# An antibody Fv against a Bacillaceae Aha1-like domain

The target was an Activator of Hsp90 ATPase homologue 1/2-like C-terminal domain-containing protein from Bacillaceae.

Target sequence: MMEKQGSLPEIRKTIIVDAPIEKVWEAVSTSDGIAGWWMPSTFEPILGKEFILHAGPYGDSPCKVTELIPYDRVGFDWGKDWHMSFELQQLAGDRTEFALVIPAGIMRE

Starting Fv: VH: EVQLQQSGAELVKPGASVKLSCTASGFTSTNALSHWVKQRPEQGLEWIGRIDPKYGKIKYDPKFQGKATITADTSSNSAYLQLSSLTSEDTAVYYCSRHDLRDDKFYWGQGTLVTVSA VL: DIQMTQSPSSLSASLGGKVTITCKASQDVHIYLAWYQHKPGKGPRLLIHYASKLEPGIPSRFSGSGSGRDYSFSISNLEPEDIATYYCLQELSLWTFGGGTKLEIK

A model of the two together, with the target as the first chain:
Amino acid sequence: MMEKQGSLPEIRKTIIVDAPIEKVWEAVSTSDGIAGWWMPSTFEPILGKEFILHAGPYGDSPCKVTELIPYDRVGFDWGKDWHMSFELQQLAGDRTEFALVIPAGIMRE
Amino acid sequence: EVQLQQSGAELVKPGASVKLSCTASGFTSTNALSHWVKQRPEQGLEWIGRIDPKYGKIKYDPKFQGKATITADTSSNSAYLQLSSLTSEDTAVYYCSRHDLRDDKFYWGQGTLVTVSA
Amino acid sequence: DIQMTQSPSSLSASLGGKVTITCKASQDVHIYLAWYQHKPGKGPRLLIHYASKLEPGIPSRFSGSGSGRDYSFSISNLEPEDIATYYCLQELSLWTFGGGTKLEIK
Repeated sequence: MMEKQGSLPEIRKTIIVDAPIEKVWEAVSTSDGIAGWWMPSTFEPILGKEFILHAGPYGDSPCKVTELIPYDRVGFDWGKDWHMSFELQQLAGDRTEFALVIPAGIMRE
Repeated sequence: EVQLQQSGAELVKPGASVKLSCTASGFTSTNALSHWVKQRPEQGLEWIGRIDPKYGKIKYDPKFQGKATITADTSSNSAYLQLSSLTSEDTAVYYCSRHDLRDDKFYWGQGTLVTVSA
Repeated sequence: DIQMTQSPSSLSASLGGKVTITCKASQDVHIYLAWYQHKPGKGPRLLIHYASKLEPGIPSRFSGSGSGRDYSFSISNLEPEDIATYYCLQELSLWTFGGGTKLEIK
């Protein structure tokens, strides 16, 4: 029996938020907004800016903003090997599609 | 060093279509946006739209909906602007820009003159 | 849609002098405001990003400031190479250029 080594698939979790894209953008692109639904951080909405994600008992994680397109996408490197992004899409009726994305990669162990 | 090379000048008749290209050379990120900008003679710069090829997202200024079609080909590191149903109002220089999201740098092409003449 | 009102539409100034150009946005653009230089026959050149961040290779005689809806751009110690049209650009919600300011040096 052959063991397969391969890349990890993309992780994408999508929800629809009953709010206009401007409000959802504030929630995912400011330190106060991110703290309200995710976790505390020193996030600043500046491409290339380094920040700290406060993961409670697991300690602080260094991060760097790697994608920043207002009302569309914010992404960051999380520690050494992780990348995460928040993607928005305006929908009808003052609703917003929000996706949390971890891109595909290779992980061993 | 990244350089954007735009396709050559175009002389076209009213009612026709034209497709302009913008190709990046040198080191480039796969995570980049391409923008298109119009400048009519003696006028200012107008944004036409952008494409995010990683996610297939395209945005246009409402004034260019139905006039402009923006596409990209990541394998050739190229972005394209197609203009349809040309009129004298489409006579302009068209600039492309590439926004590399990795390092937040902007690159600009030299411009392509489109002349619409009967 | 965010409108940008750029003033003045043209300027005439002396070598070694200083000029200031302003842009007012129709709504808060949260420092997503850039300043561009454009010369005929060349592509636009980014000078200042995020309202006040000088791009690499741009001389320090160029500067920008502002927040909210109100932004300013200045060139000090004017040189002949500064003859150009200057544009503000808001990048918060899509892109909107200001109307431009033609700078002449006499």

Numbering runs sequentially along each chain, not by an antibody scheme; binder residues are marked VH or VL. The site comprised the target's helical Trp25 and Ser29, a loop stretch from Pro45 to Leu47, and Thr66 to Arg73, where Pro70 and Tyr71 loop between strands.

Every structure and binding outcome here was computed, and nothing was measured. Each mutant was compared with the parent sequence, meaning the best design up to that point. The starting Fv could not be placed on the target with confidence.

## The VH loops and the target's strands

The first mutation was VH Asn31→His in CDR-H1, where the unplaced start offered no contacts to describe. The mutant scored above the start and became the parent sequence. VH His31 packed against the target's Glu67 and hydrogen-bonded to it, suggesting that a ring able to donate a hydrogen bond suited this carboxylate.

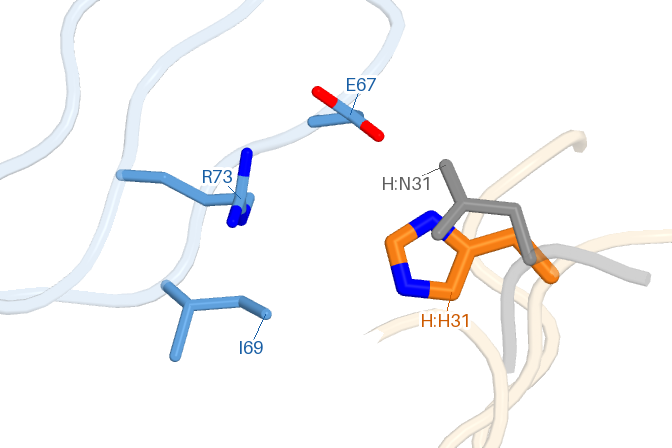
VH Asn31→His with Glu67, Ile69 and Arg73, showing the old side chain in gray, the new in orange and target residues in blue. These views use one predicted model apiece and draw its polar contacts as dashes; a bond that most other predictions lack is treated as absent in the text.

VH Arg50→Asp reversed the charge of a CDR-H2 residue that only grazed the target's Ile69 and Asp72. It was far inferior by the score, and no reliable pose remained. A carboxylate near Asp72 may have been repelled.

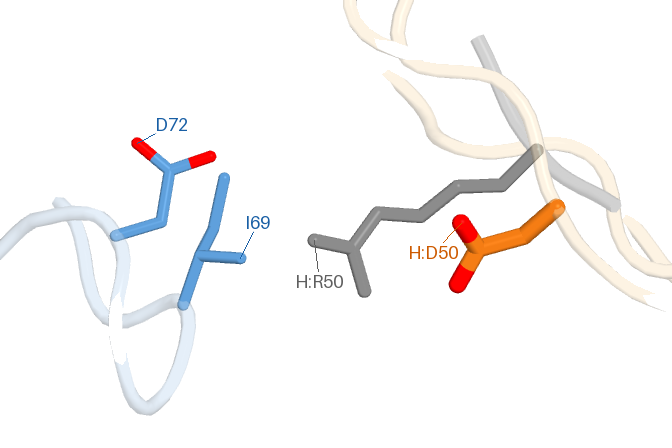
VH Arg50→Asp with target Ile69 and Asp72.

VH Tyr55→Met, also in CDR-H2, replaced a side chain that hydrogen-bonded to the target's Glu67 and lay against both Glu67 and Arg73. The change was predicted to be very harmful, leaving the binding mode uncertain. Methionine offered neither the flat ring nor the hydroxyl, and either could have mattered.

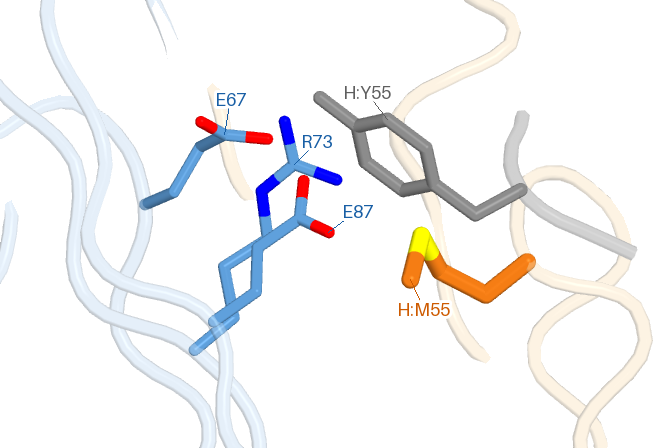
VH Tyr55→Met with target Glu67, Arg73 and Glu87.

In CDR-H3, VH Leu101→Val shortened a residue resting on the target's Ile69. This mutant underperformed badly in silico and had no dependable placement. Valine probably lacked the reach to cover that hydrophobic surface.

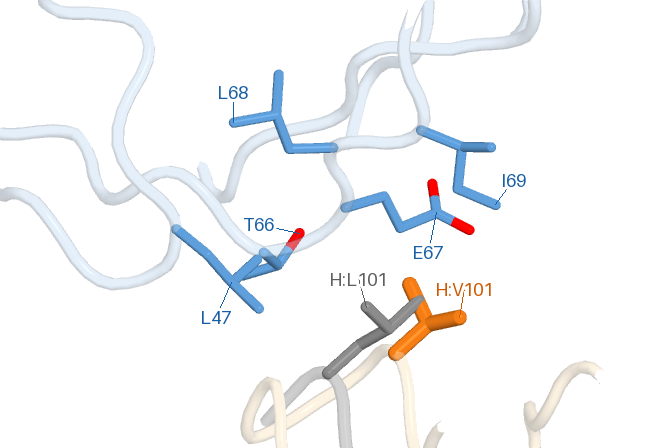
VH Leu101→Val with target Leu47 and Thr66 to Ile69.

VH Leu101→Tyr put an aromatic ring in place of the same Ile69 contact. It scored far below the parent sequence, again without a trustworthy pose. A hydroxyl poorly accommodated against a greasy patch was one possible cause, though no contacts were available to check it.

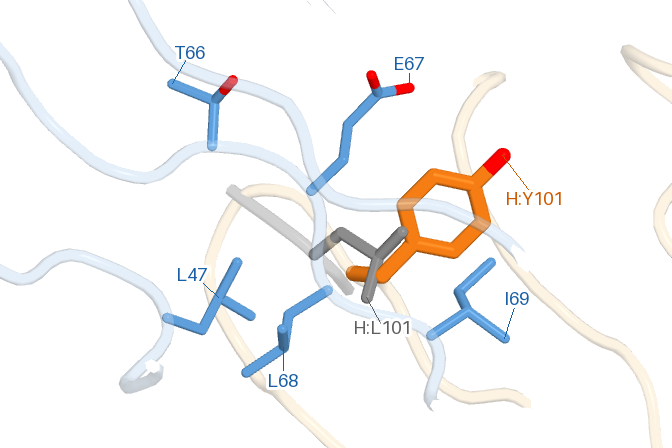
VH Leu101→Tyr with target Leu47 and Thr66 to Ile69.

VH Tyr55→Arg put a positive charge where the ring had met the target's Glu67 and Arg73. The modelled interface deteriorated sharply, and the pose became uncertain. Arginine might have paired with Glu67, but it gave up the aromatic packing and risked repulsion from Arg73.

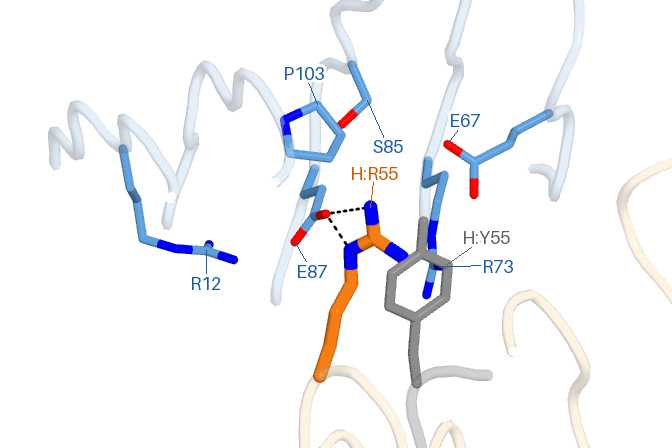
VH Tyr55→Arg with target residues including Glu67, Arg73 and Glu87.

## CDR-H3 and the Leu47 patch

VH Asp104→Leu swapped an acid that packed against the target's Leu47 for a hydrophobe. It was predicted to be severely harmful, and the Fv could no longer be positioned reliably. The contacts did not explain this; aspartate may have helped shape the loop or kept its edge solvated.

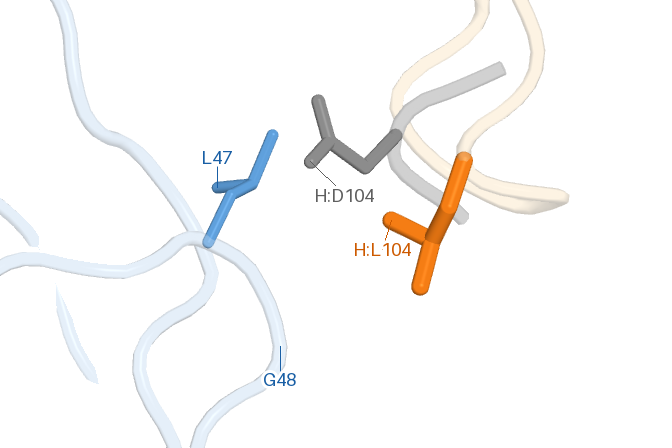
VH Asp104→Leu, laid onto the parent sequence's pose, with target Leu47 and Gly48.

VH Leu101→Phe altered the residue sitting on the target's Ile69. The mutant outperformed the parent sequence in silico and replaced it. VH Phe101 spanned Leu47, Glu67 and Ile69, although VL Leu92 lost its packing on Pro70. A large, wholly nonpolar ring apparently bridged two stretches of the target, which would fit valine being too short and tyrosine's hydroxyl being unwelcome.

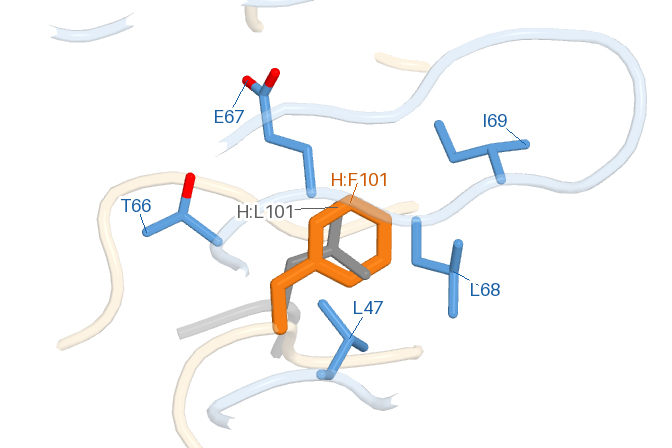
VH Leu101→Phe with target Leu47 and Thr66 to Ile69.

## The rim from Tyr71 to Ile46

VL His30→Gly removed a CDR-L1 side chain that just brushed the target's Tyr71. The modelled interface improved, and this mutant became the parent sequence. Glycine made no consistent contact itself, but VL Tyr32 gained a hydrogen bond to Trp25, while VL Tyr50 packed on Ile46 and hydrogen-bonded to the Leu47 backbone. VH Arg50 lost a salt bridge it had by then formed with Asp72. Less bulk or a freer backbone may have let VL settle against the target.

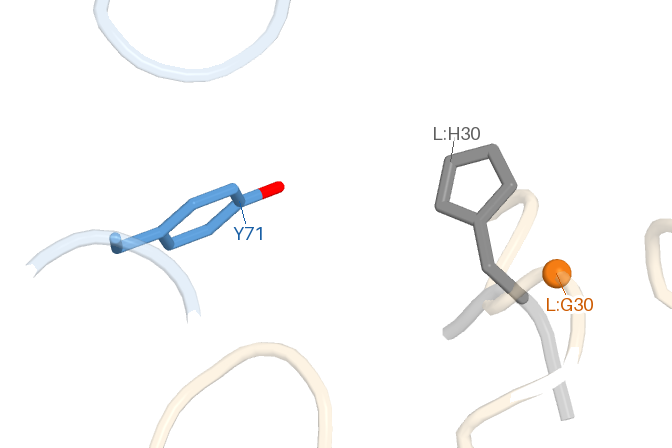
VL His30→Gly with target Tyr71.

VH Asp104→Ile changed the CDR-H3 acid beside the target's Leu47. The result was inferior by the score. Isoleucine packed on Leu47 and Gly48, VH His99 reached Leu47 and VL Tyr50 reached Leu68, but VH Tyr55 stopped packing on Glu67. As with leucine, a hydrophobe was no substitute for aspartate, and the extra contact here may have come at the expense of the fit at Glu67.

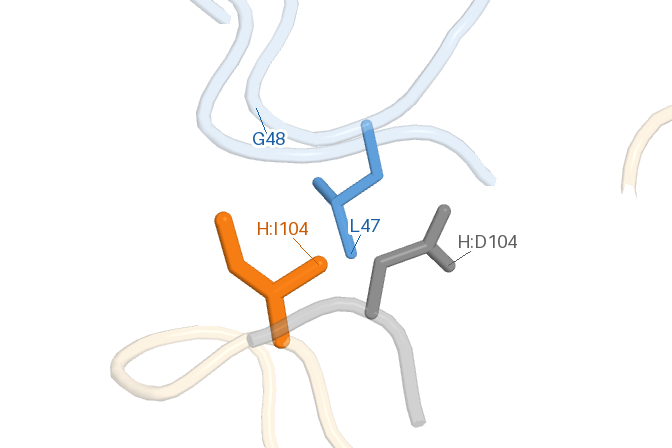
VH Asp104→Ile with target Leu47 and Gly48.

VL Lys53→Leu, in CDR-L2, concerned a residue that scarcely reached the target's Ile46. It was predicted to be harmless but no real help, so the parent sequence stayed. Leucine made the same glancing contact, suggesting the position was too peripheral to matter much.

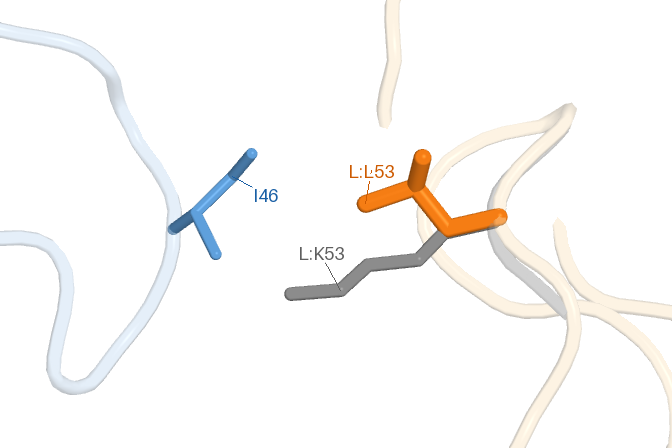
VL Lys53→Leu with target Ile46.

## The surface around Glu67

VH Tyr55→Glu put an acid in place of the ring that packed on the target's Glu67 and Arg73 and hydrogen-bonded to the former. The mutant scored below the parent sequence. Glutamate still lay against Arg73, and VH Asp52 gained a salt bridge to that arginine, but the new side chain lost hold of Glu67 and sat near the like charge of Glu87. The added ion pair apparently could not make up for this.

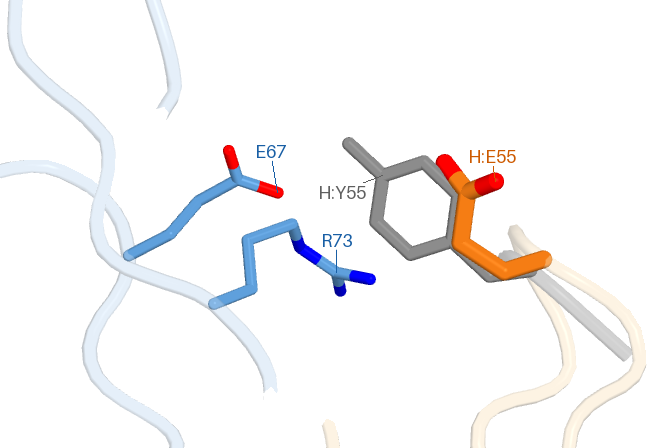
VH Tyr55→Glu with target Glu67 and Arg73.

VH Phe101→Ser removed the ring covering the target's Leu47, Glu67 and Ile69. The modelled interface deteriorated greatly. Serine kept only Leu47, which VH His99 now also touched, while VH Lys54 lost its salt bridge to Glu67 and VH Tyr55 its packing there. The phenylalanine thus seemed to support the neighbouring CDR-H2 contacts as well as its own.

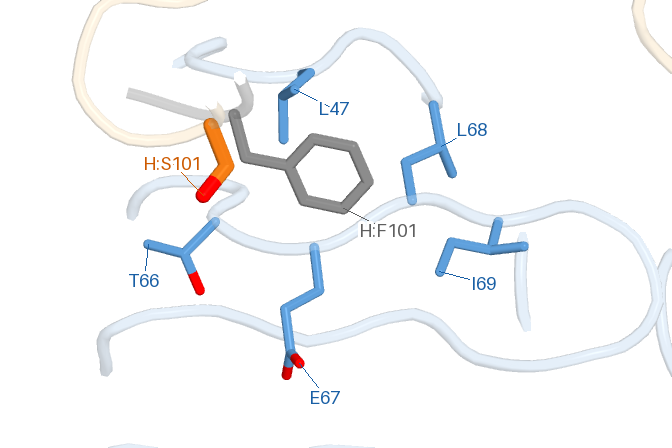
VH Phe101→Ser with target Leu47 and Thr66 to Ile69.

## Trp25 and the segment from Pro70 to Arg73

VL Ser93→Ile enlarged a CDR-L3 residue that packed against the target's Tyr71. It underperformed in silico. Isoleucine kept that contact and VH Tyr55 gained a hydrogen bond to Arg73, but VL Tyr32 lost its bond to Trp25. The branched side chain may have nudged VL out of position.

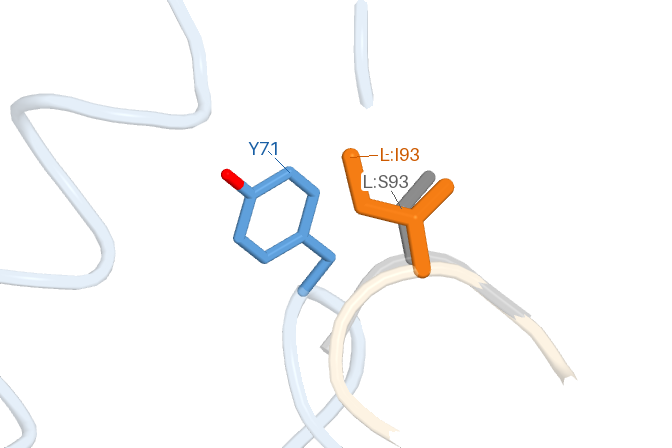
VL Ser93→Ile with target Tyr71.

VL Tyr32→Lys replaced the CDR-L1 ring that hydrogen-bonded to the target's Trp25 and packed on Trp25 and Pro70. This mutant was far inferior by the score, with no credible pose. A flexible cation was probably a poor match for the uncharged ring surfaces of tryptophan and proline.

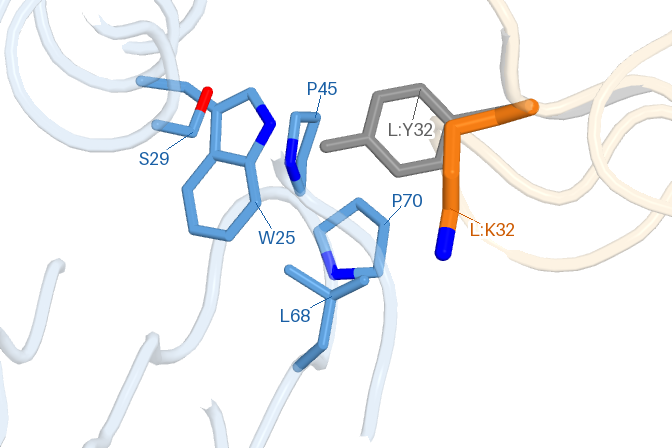
VL Tyr32→Lys, laid onto the parent sequence's pose, with target residues including Trp25 and Pro70.

VH Tyr55→Asn offered a short amide in place of the ring's packing on the target's Glu67 and Arg73 and its hydrogen bond to Glu67. The mutation was predicted to be harmful. Asparagine hardly reached Arg73, and VH His31 lost its hydrogen bond to Glu67. Around Arg73, VH Asp52 gained a salt bridge, and VH Lys54 replaced VH Lys57 as the nearby like charge. Taken together, the substitutions here suggested that tyrosine's combination of reach, ring and hydroxyl was what counted.

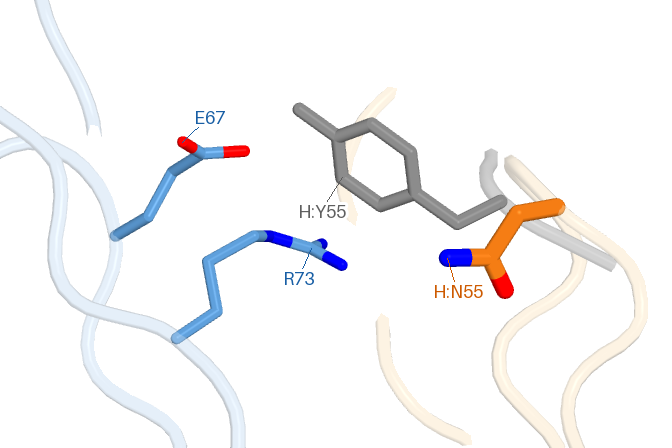
VH Tyr55→Asn with target Glu67 and Arg73.

## What the target wanted

The best design carried VH Asn31→His, VH Leu101→Phe and VL His30→Gly. It scored far above the start, and its interface was predicted with confidence.

Final Fv: VH: EVQLQQSGAELVKPGASVKLSCTASGFTSTHALSHWVKQRPEQGLEWIGRIDPKYGKIKYDPKFQGKATITADTSSNSAYLQLSSLTSEDTAVYYCSRHDFRDDKFYWGQGTLVTVSA VL: DIQMTQSPSSLSASLGGKVTITCKASQDVGIYLAWYQHKPGKGPRLLIHYASKLEPGIPSRFSGSGSGRDYSFSISNLEPEDIATYYCLQELSLWTFGGGTKLEIK

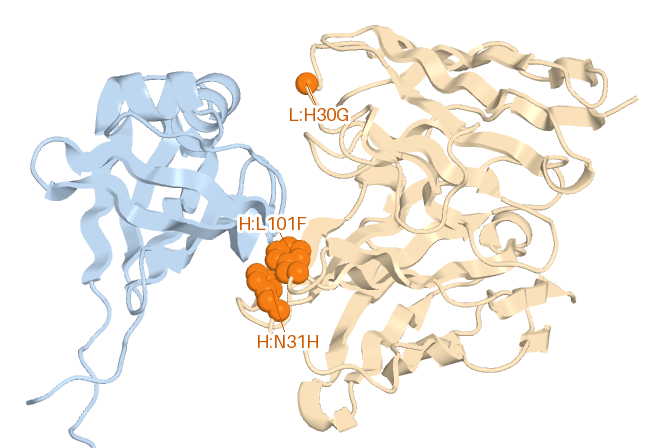
The whole final complex, with the target pale blue, the binder pale orange and side chains that differ from the start as orange spheres.

The predictions favored a nonpolar aromatic ring at VH 101, bridging the target's Leu47 and Ile69, with VH Leu33 also on Ile69. Around Glu67 they favored hydrogen-bond donors, VH His31 and Tyr55, joined by a salt bridge from VH Lys54. VH Lys57 paired with Asp72, though neither lysine was varied.

On the VL side, they favored Tyr32 against Trp25 and Pro70, with glycine at VL 30 and serine rather than isoleucine at VL 93. VL Ile31 and Tyr50 covered Ile46, and VL Leu92 joined Ser93 on Tyr71. VL 53 accepted either lysine or leucine.

The models argued against an acid at VH 50, smaller residues or tyrosine at VH 101, leucine or isoleucine at VH 104, and giving up the ring at VH 55 or VL 32. Added contacts did not ensure a better prediction when the hold on Glu67 or Trp25 loosened.